Substitutions in an antibody Fv against a DUF2283 domain protein

The target was a DUF2283 domain-containing protein from a marine sediment metagenome, and the sequence used may be one domain of it. The site was a set of strands and adjoining loops, mixing exposed tyrosines with charged side chains. Every structure and every effect on binding below came from computation, not experiment.

Target: MIKHVEYDRKANAIYIYFSDKAVAHTKKLDDMRYIDYDSEDAIVGVELLRVNDAVITDNLPNRAEIERALANKGIRAYA

Starting Fv: VH: QVQLVQSGAELKKPGSSVKVSCKASGYTFTDYAMNWVKQAPGQGLEWIGRIYPDDGSAHYNQDFKDKATLTVDKSTNTAYMELSSLRSEDTAVYYCARGIVGALADWGQGTLVTVSS VL: DIQMTQSPSTLSASVGDRVTITCKASENIFRRLSWYQQKPGKAPKLLIYGATILQTGVPSRFSGSGSGTDFTLTISSLQPDDFATYYCGQKRPQTITFGQGTKVEVK

Predicted complex (target, then binder):
């Protein structure tokens, strides 16, 4: 469940938080998409860049929840 | 046009407390975490913690979790930091700063807190 | 905790010099690195975020490079306004840490 959303319209970036735990490991999906995990491999958050071009949500954890959060901020998403 | 205006300097005795305010304008207050940073005289920057104004939840540097308490008042777009049980090593300039993804984008002017007997 | 180590601690330079300041992270932080400028008695000012992206209003003589653990701030031609202390910082969702600072002073 999403805890916080940090959307920076000027920097064209969004961070979606799922927990307050420390980040232990980051998975780079590509230059625009990073997934942060805690020491137990649970999701901490997702960093999305260049969101004005729309966000590719394929392979994101909690994809449906993330897509709803993006839509709520007016950010387009593609599978 | 983002502005963060902090309360004025404070002179405090050891053992007392202080509450520093940071009034925000020029952006949607609830969209960004408010951060607090300590700079002791002649020293570098040390992050204290941040608060999310949307739900009032806060996250603290472990070194400050028993020293600082962060709150917000959404109706006035104001963040607060309270420092308890003041000691001489708490003498510093304290900044509020608006967080963005990856950085602290806008900073208040700083509030000098001096703790002396 | 992620440790951020800047070098040098102090740098003497003249107007017109090319200035390079380095920042090393104790673990991979990808491009999650920012640079700040601070003048005496004033608040820090964000210069660069995302390792390479210039903040609005920052002169183009400032540039940032690096990723992973090794990052560099470069001032291509130092101006009188650039004598200041520079900090790198990393911002993860749960923690923010700063380097110890690099003072750029008149030679």

H: and L: mark the antibody's heavy and light chains, and unprefixed residues are the target's. Numbering runs sequentially along each chain rather than following an antibody scheme. Each variant was built on and compared with the baseline, meaning the best design up to that point.

Variant 1. L:R31E reversed the charge of a CDR-L1 residue that had no steady contact with the target. It rendered the Fv a better predicted binder and joined the baseline. The glutamate hydrogen-bonded to Y34, probably because a carboxylate is a good acceptor for a tyrosine hydroxyl. Nearby K28 may also have favored an acid.

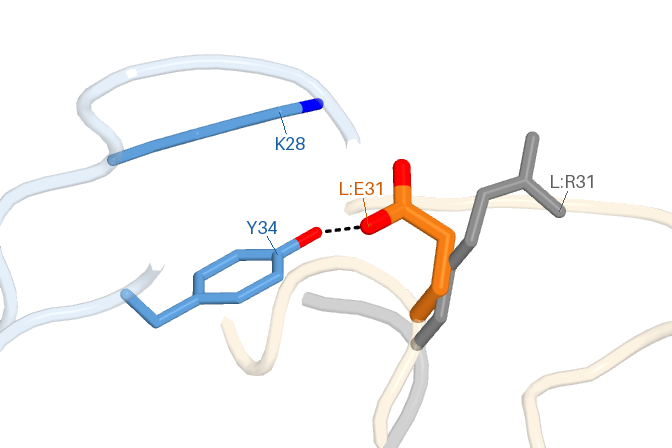
L:R31E beside K28 and Y34, with the old side chain gray, the new one orange and target residues blue. Only one of the repeated predictions is pictured each time, with dashes for its possible hydrogen bonds; the description keeps to bonds found in a majority of the models.

Variant 2. L:P93M replaced a CDR-L3 proline that sat against Y15, Y17 and V23. The change hurt predicted binding badly, and the complex could no longer be modelled reliably. Proline's compact ring suits aromatic surfaces and stiffens a loop, and a long, flexible methionine may have lost both advantages.

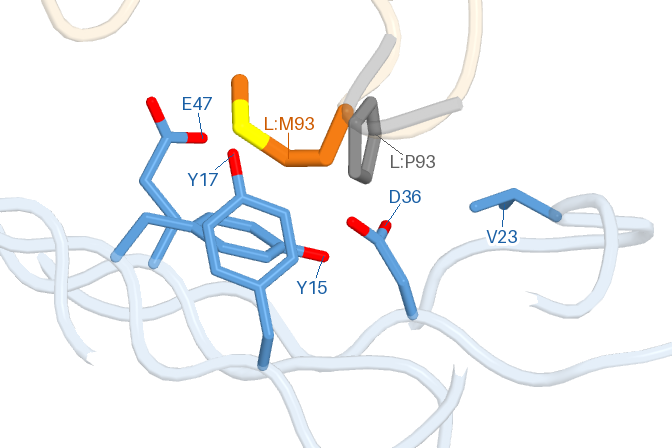
L:P93M with Y15, Y17, V23, D36 and E47.

Variant 3. H:H59K altered a CDR-H2 residue that grazed D20, while L:E31W replaced the glutamate bonded to Y34. This variant was predicted to bind more weakly than the baseline. The lysine hydrogen-bonded to the D20 backbone, and the tryptophan lay against Y34, E47 and L49. Losing the Y34 hydrogen bond, along with the contact between L:F30 and K28, may have outweighed those gains, though neither substitution was tested alone.

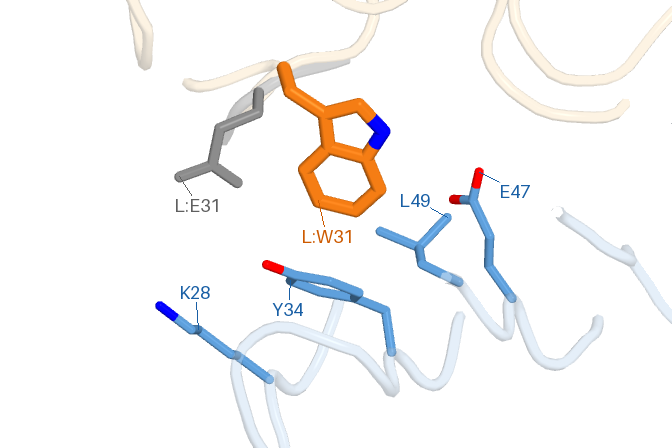
L:E31W with K28, Y34, E47 and L49.

Variant 4. L:F30Y added a hydroxyl to the CDR-L1 ring resting on T26, K28 and Y34. It left the Fv a far weaker predicted binder. No trustworthy pose emerged, so contacts could not explain the drop. The hydroxyl may have been awkward to accommodate in this particular arrangement.

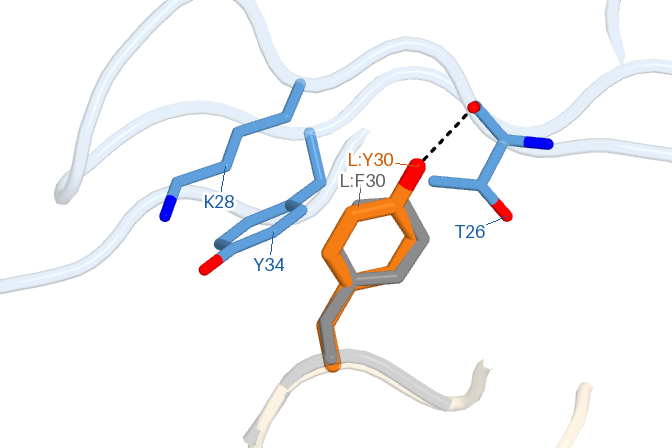
L:F30Y with T26, K28 and Y34.

Variant 5. H:Y52G removed the CDR-H2 ring that covered H4 and Y17. The change hurt predicted binding. Glycine made no lasting contact, and H:S57 lost its hydrogen bond to H4. A new salt bridge from H:D31 to K73 apparently could not make up for the lost aromatic packing.

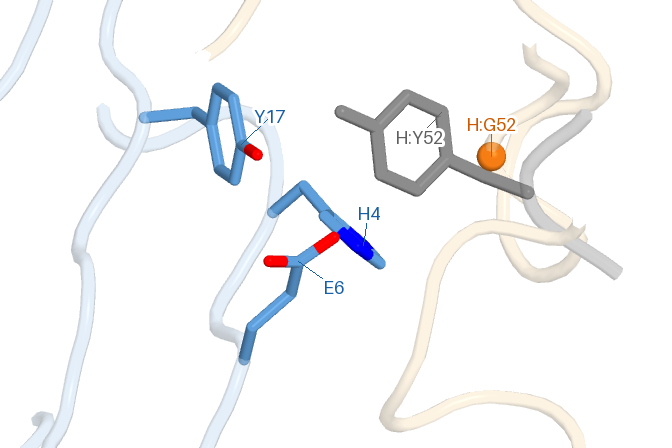
H:Y52G with H4, E6 and Y17.

Variant 6. H:D55L, H:S57N and H:I100N came together. In CDR-H2, the aspartate had brushed K3 and H4 and the serine had hydrogen-bonded to H4, while the CDR-H3 isoleucine had leaned on D8. The variant was a much weaker predicted binder than the baseline. Its placement on the target was too uncertain to show which substitution was responsible.

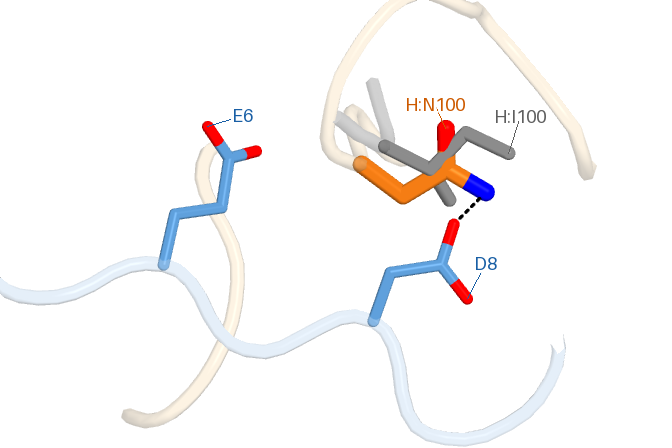
H:I100N with E6 and D8.

Variant 7. H:Y52W enlarged the ring on H4 and Y17, and H:I100T put a small polar residue in place of the isoleucine against D8. The pair made the Fv a much stronger predicted binder, and both entered the baseline. Tryptophan spanned H4, E6 and Y17, while threonine kept the D8 contact and added a hydrogen bond. H:V101 also reached D8, and L:P93 reached V44. A broader ring and a hydroxyl for the carboxylate both made chemical sense, but their shares of the gain were not separated.

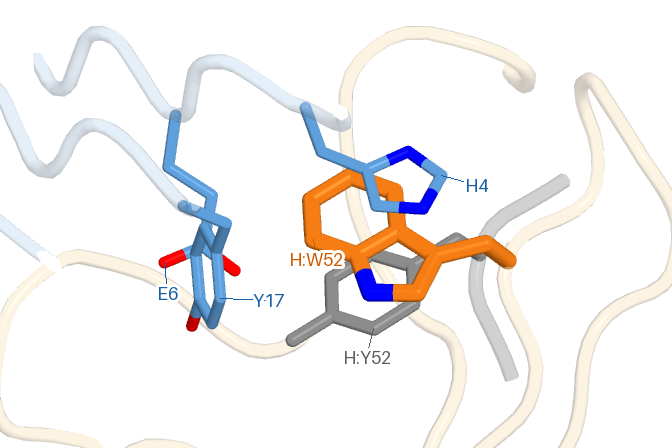
H:Y52W with H4, E6 and Y17.

Variant 8. L:F30G removed the ring on T26, K28 and Y34. L:E31R replaced a glutamate that now paired with K28 as well as Y34, and L:R92K shortened a CDR-L3 side chain lying on V23. Together they hurt predicted binding. Lysine still touched V23, but glycine held nothing and arginine only skimmed D31, Y34 and L49. The loosened CDR-L1 grip was the likeliest cause.

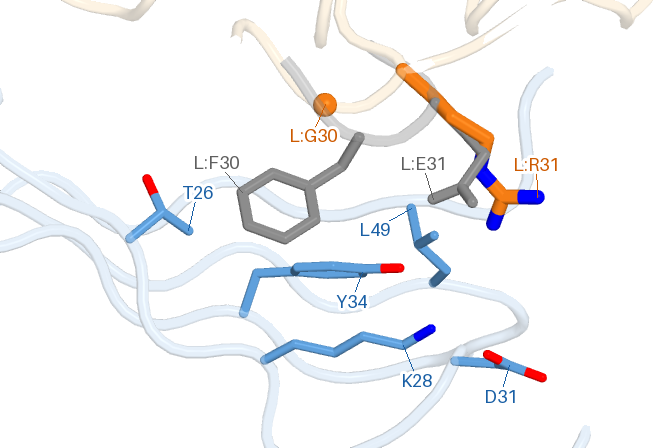
L:E31R and L:F30G with T26, K28, D31, Y34 and L49.

Variant 9. H:W52Y shrank the ring over H4, E6 and Y17, and L:E31N neutralized the partner of K28 and Y34. L:Q94P replaced a CDR-L3 glutamine that bonded to the S19 backbone and touched D20 and K21. This variant was predicted to be far weaker than the baseline. Tyrosine kept all three neighbors and hydrogen-bonded to Y17, but asparagine scarcely reached Y34 and L49, and proline touched only A22. The polar contacts lost from the light chain probably contributed.

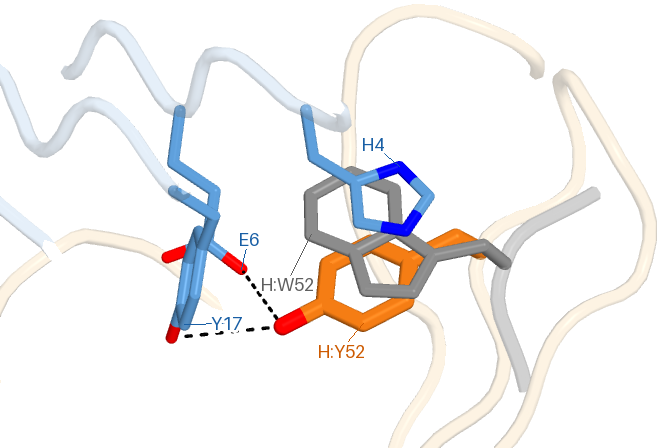
H:W52Y with H4, E6 and Y17.

Variant 10. L:E31D shortened the acid facing K28 and Y34, and L:Q94L removed the amide bonded to the S19 backbone. L:R32E reversed a CDR-L1 arginine that lay on Y34 and formed salt bridges with D36 and E47. The set rendered the Fv far weaker in predicted binding, with no dependable pose. Repulsion between the new L:E32 and those two target acids was a plausible cause, though not an isolated one.

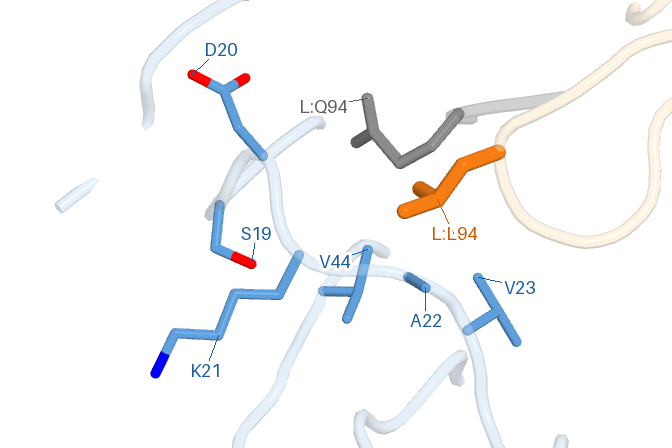
L:Q94L, laid onto the earlier design's pose, with S19, D20, K21, A22, V23 and V44.

Variant 11. L:T52S trimmed a methyl group from a CDR-L2 residue with no steady target contact. The change was about neutral for predicted binding and was not kept. Serine did not engage the target either, so there was presumably little to gain or lose.

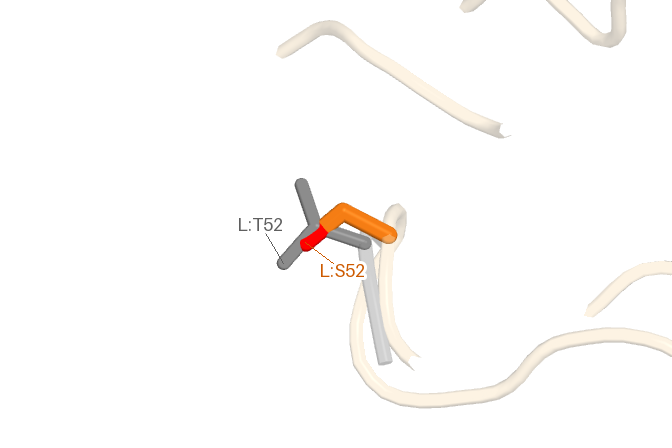
L:T52S, with no target residue close enough to draw.

Variant 12. H:D54T replaced a CDR-H2 aspartate that hydrogen-bonded to H4. The variant was essentially no different from the baseline in predicted binding, so the aspartate stayed. Threonine only grazed H4, suggesting that this hydrogen bond was worth little.

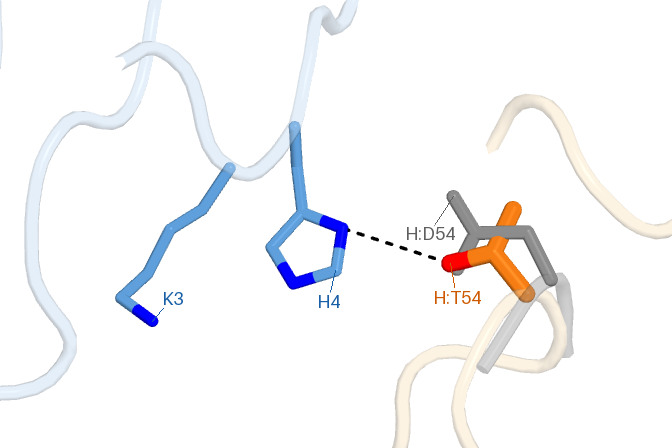
H:D54T with K3 and H4.

Variant 13. H:W52L swapped the ring on H4, E6 and Y17 for a branched aliphatic group, and L:R32S cut back the arginine bridging D36 and E47. They made the Fv a much poorer predicted binder, and the model did not settle on a pose. Weakening an anchor on each chain at once may have been too much.

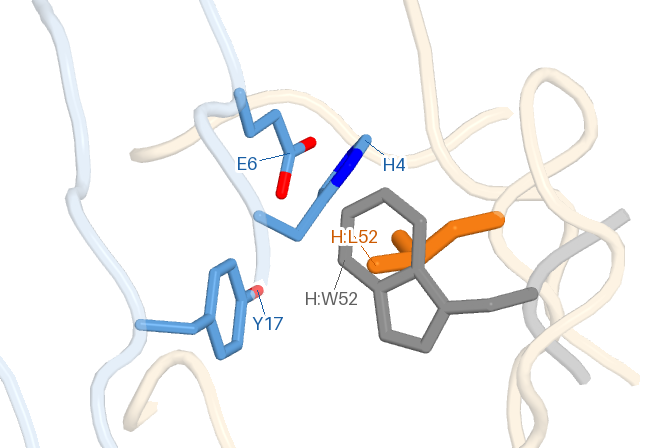
H:W52L with H4, E6 and Y17.

Variant 14. H:A33M in CDR-H1 and H:D55E lengthened residues that lightly touched E6 and H4, respectively. H:V101M replaced the CDR-H3 valine nestled among E6, D8, A13, I14, Y15 and E47. The combination hurt predicted binding severely. H:M33 reached Y17, H:E55 bonded to H4, and H:M101 kept every neighbor except E6. However, E6 also lost its contact with H:W52 and its salt bridge with L:K91, so the extra bulk may have disrupted the fit around it.

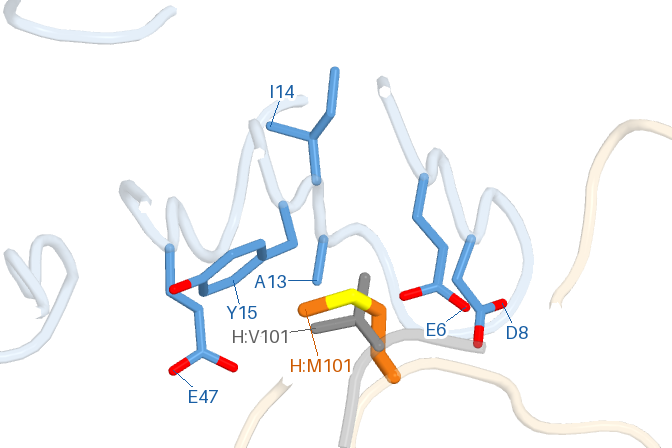
H:V101M with E6, D8, A13, I14, Y15 and E47.

Variant 15. L:F30Y altered the ring on T26, K28 and Y34, L:R32S removed the arginine paired with D36 and E47, and L:Y49L replaced a framework tyrosine against A11. This variant was a weaker predicted binder than the baseline. Leucine still met A11, and L:Y30 kept T26 and Y34 but not K28, so a tyrosine could fit there in some settings. Serine hardly reached E47, making the lost salt bridges a likely contributor.

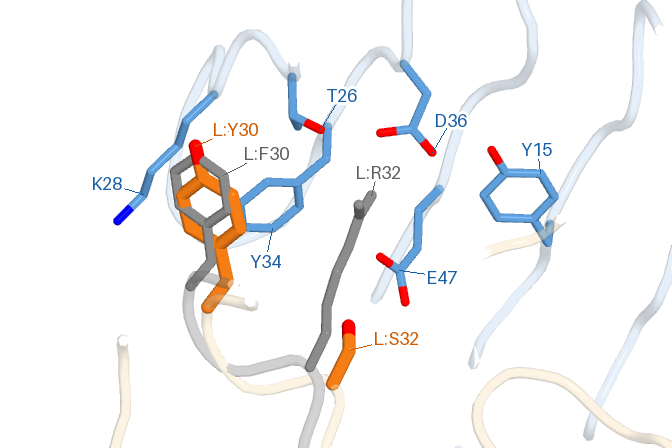
L:F30Y and L:R32S with Y15, T26, K28, Y34, D36 and E47.

Variant 16. L:Q55E added a charge at a CDR-L2 position with no steady contact, L:R92G removed the side chain on V23, and L:Q94N shortened the amide beside S19, D20 and K21. The trio rendered the Fv a stronger predicted binder and became part of the baseline. Glutamate formed a salt bridge with K10, and asparagine hydrogen-bonded to the backbones of both S19 and K21. These gains plausibly outweighed glycine's loss of the V23 contact, though none could be credited individually.

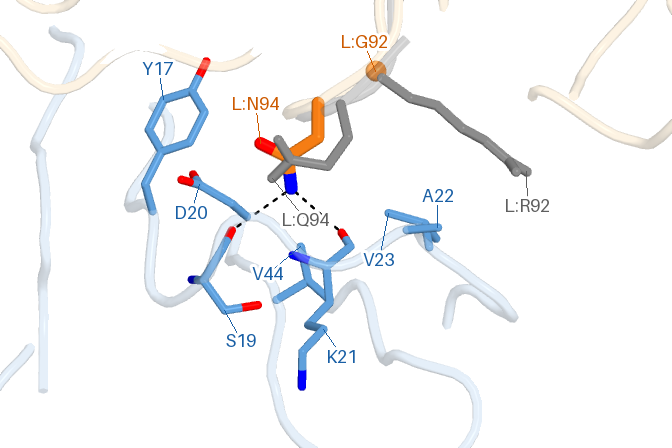
L:Q94N and L:R92G with Y17, S19, D20, K21, A22, V23 and V44.

Variant 17. H:W52Y reduced the ring on H4, E6 and Y17, L:E31Q neutralized the acid bonded to Y34, and L:Y49N removed the ring against A11. The changes hurt predicted binding greatly. H:Y52 bonded to Y17 but lost E6, L:Q31 kept the Y34 bond, and L:N49 only brushed D8 and A11. L:N94 traded its S19 bond for one to V23, and H:R50 lost a salt bridge with D20. The cost was probably spread over several sites.

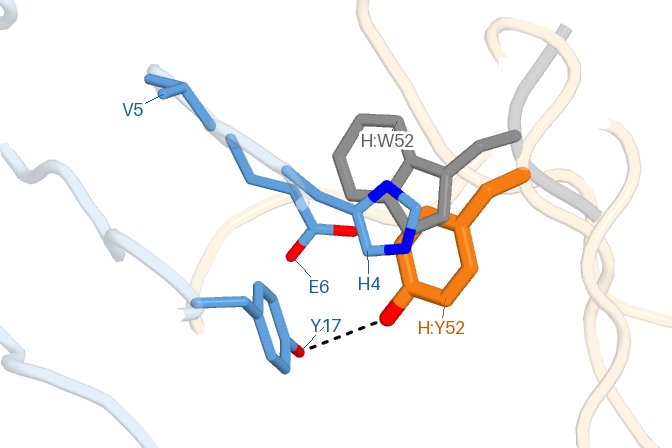
H:W52Y with H4, V5, E6 and Y17.

Variant 18. H:D54T again replaced the aspartate bonded to H4, now alongside L:T56S at a CDR-L2 residue that grazed K10. The variant was about level with the baseline in predicted binding and was not adopted. H:T54 made only slight contact with H4 and L:S56 had no steady partner, consistent with both positions being peripheral.

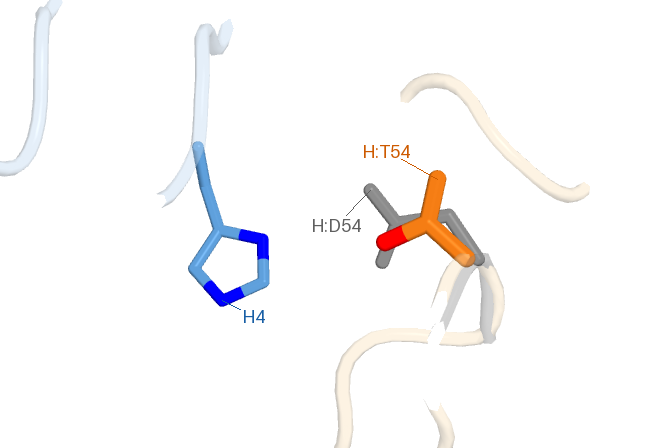
H:D54T with H4.

The best design overall was variant 16, carrying H:Y52W, H:I100T, L:R31E, L:Q55E, L:R92G and L:Q94N. It was predicted to bind far better than the starting Fv, with a confidently modelled interface.

Final Fv: VH: QVQLVQSGAELKKPGSSVKVSCKASGYTFTDYAMNWVKQAPGQGLEWIGRIWPDDGSAHYNQDFKDKATLTVDKSTNTAYMELSSLRSEDTAVYYCARGTVGALADWGQGTLVTVSS VL: DIQMTQSPSTLSASVGDRVTITCKASENIFERLSWYQQKPGKAPKLLIYGATILETGVPSRFSGSGSGTDFTLTISSLQPDDFATYYCGQKGPNTITFGQGTKVEVK

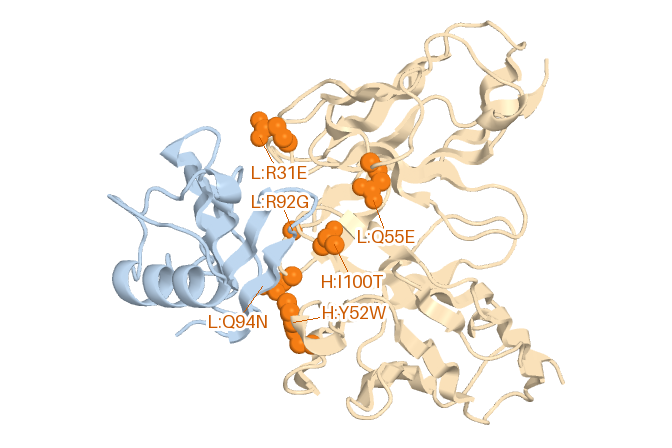
The whole final complex, with the target pale blue, the Fv pale orange and side chains that differ from the start as orange spheres.

For this target, the predictions favored a broad aromatic over H4, E6 and Y17 (H:W52), a phenylalanine on T26, K28 and Y34 (L:F30), and compact nonpolar residues on either side of Y15 (H:V101 and L:P93). Around that packing they favored complementary charges: L:R32 for D36 and E47, L:K91 for E6, H:R50 for D20, L:E55 for K10, and L:E31 for the Y34 and K28 patch. Short polar side chains suited D8 (H:T100) and the backbone of the S19 to K21 loop (L:N94). Only the preferences at L:30, L:31 and L:93, and the need for a side chain at H:52, rested on single substitutions. The rest were inferred from combinations or modelled contacts.

The predictions argued against smaller residues at H:52, methionine at L:93, added bulk around E6, and losing or reversing the charge at L:32. Modest changes at H:54, L:52 and L:56 made little difference, and new contacts did not reliably help when established ones were lost in exchange.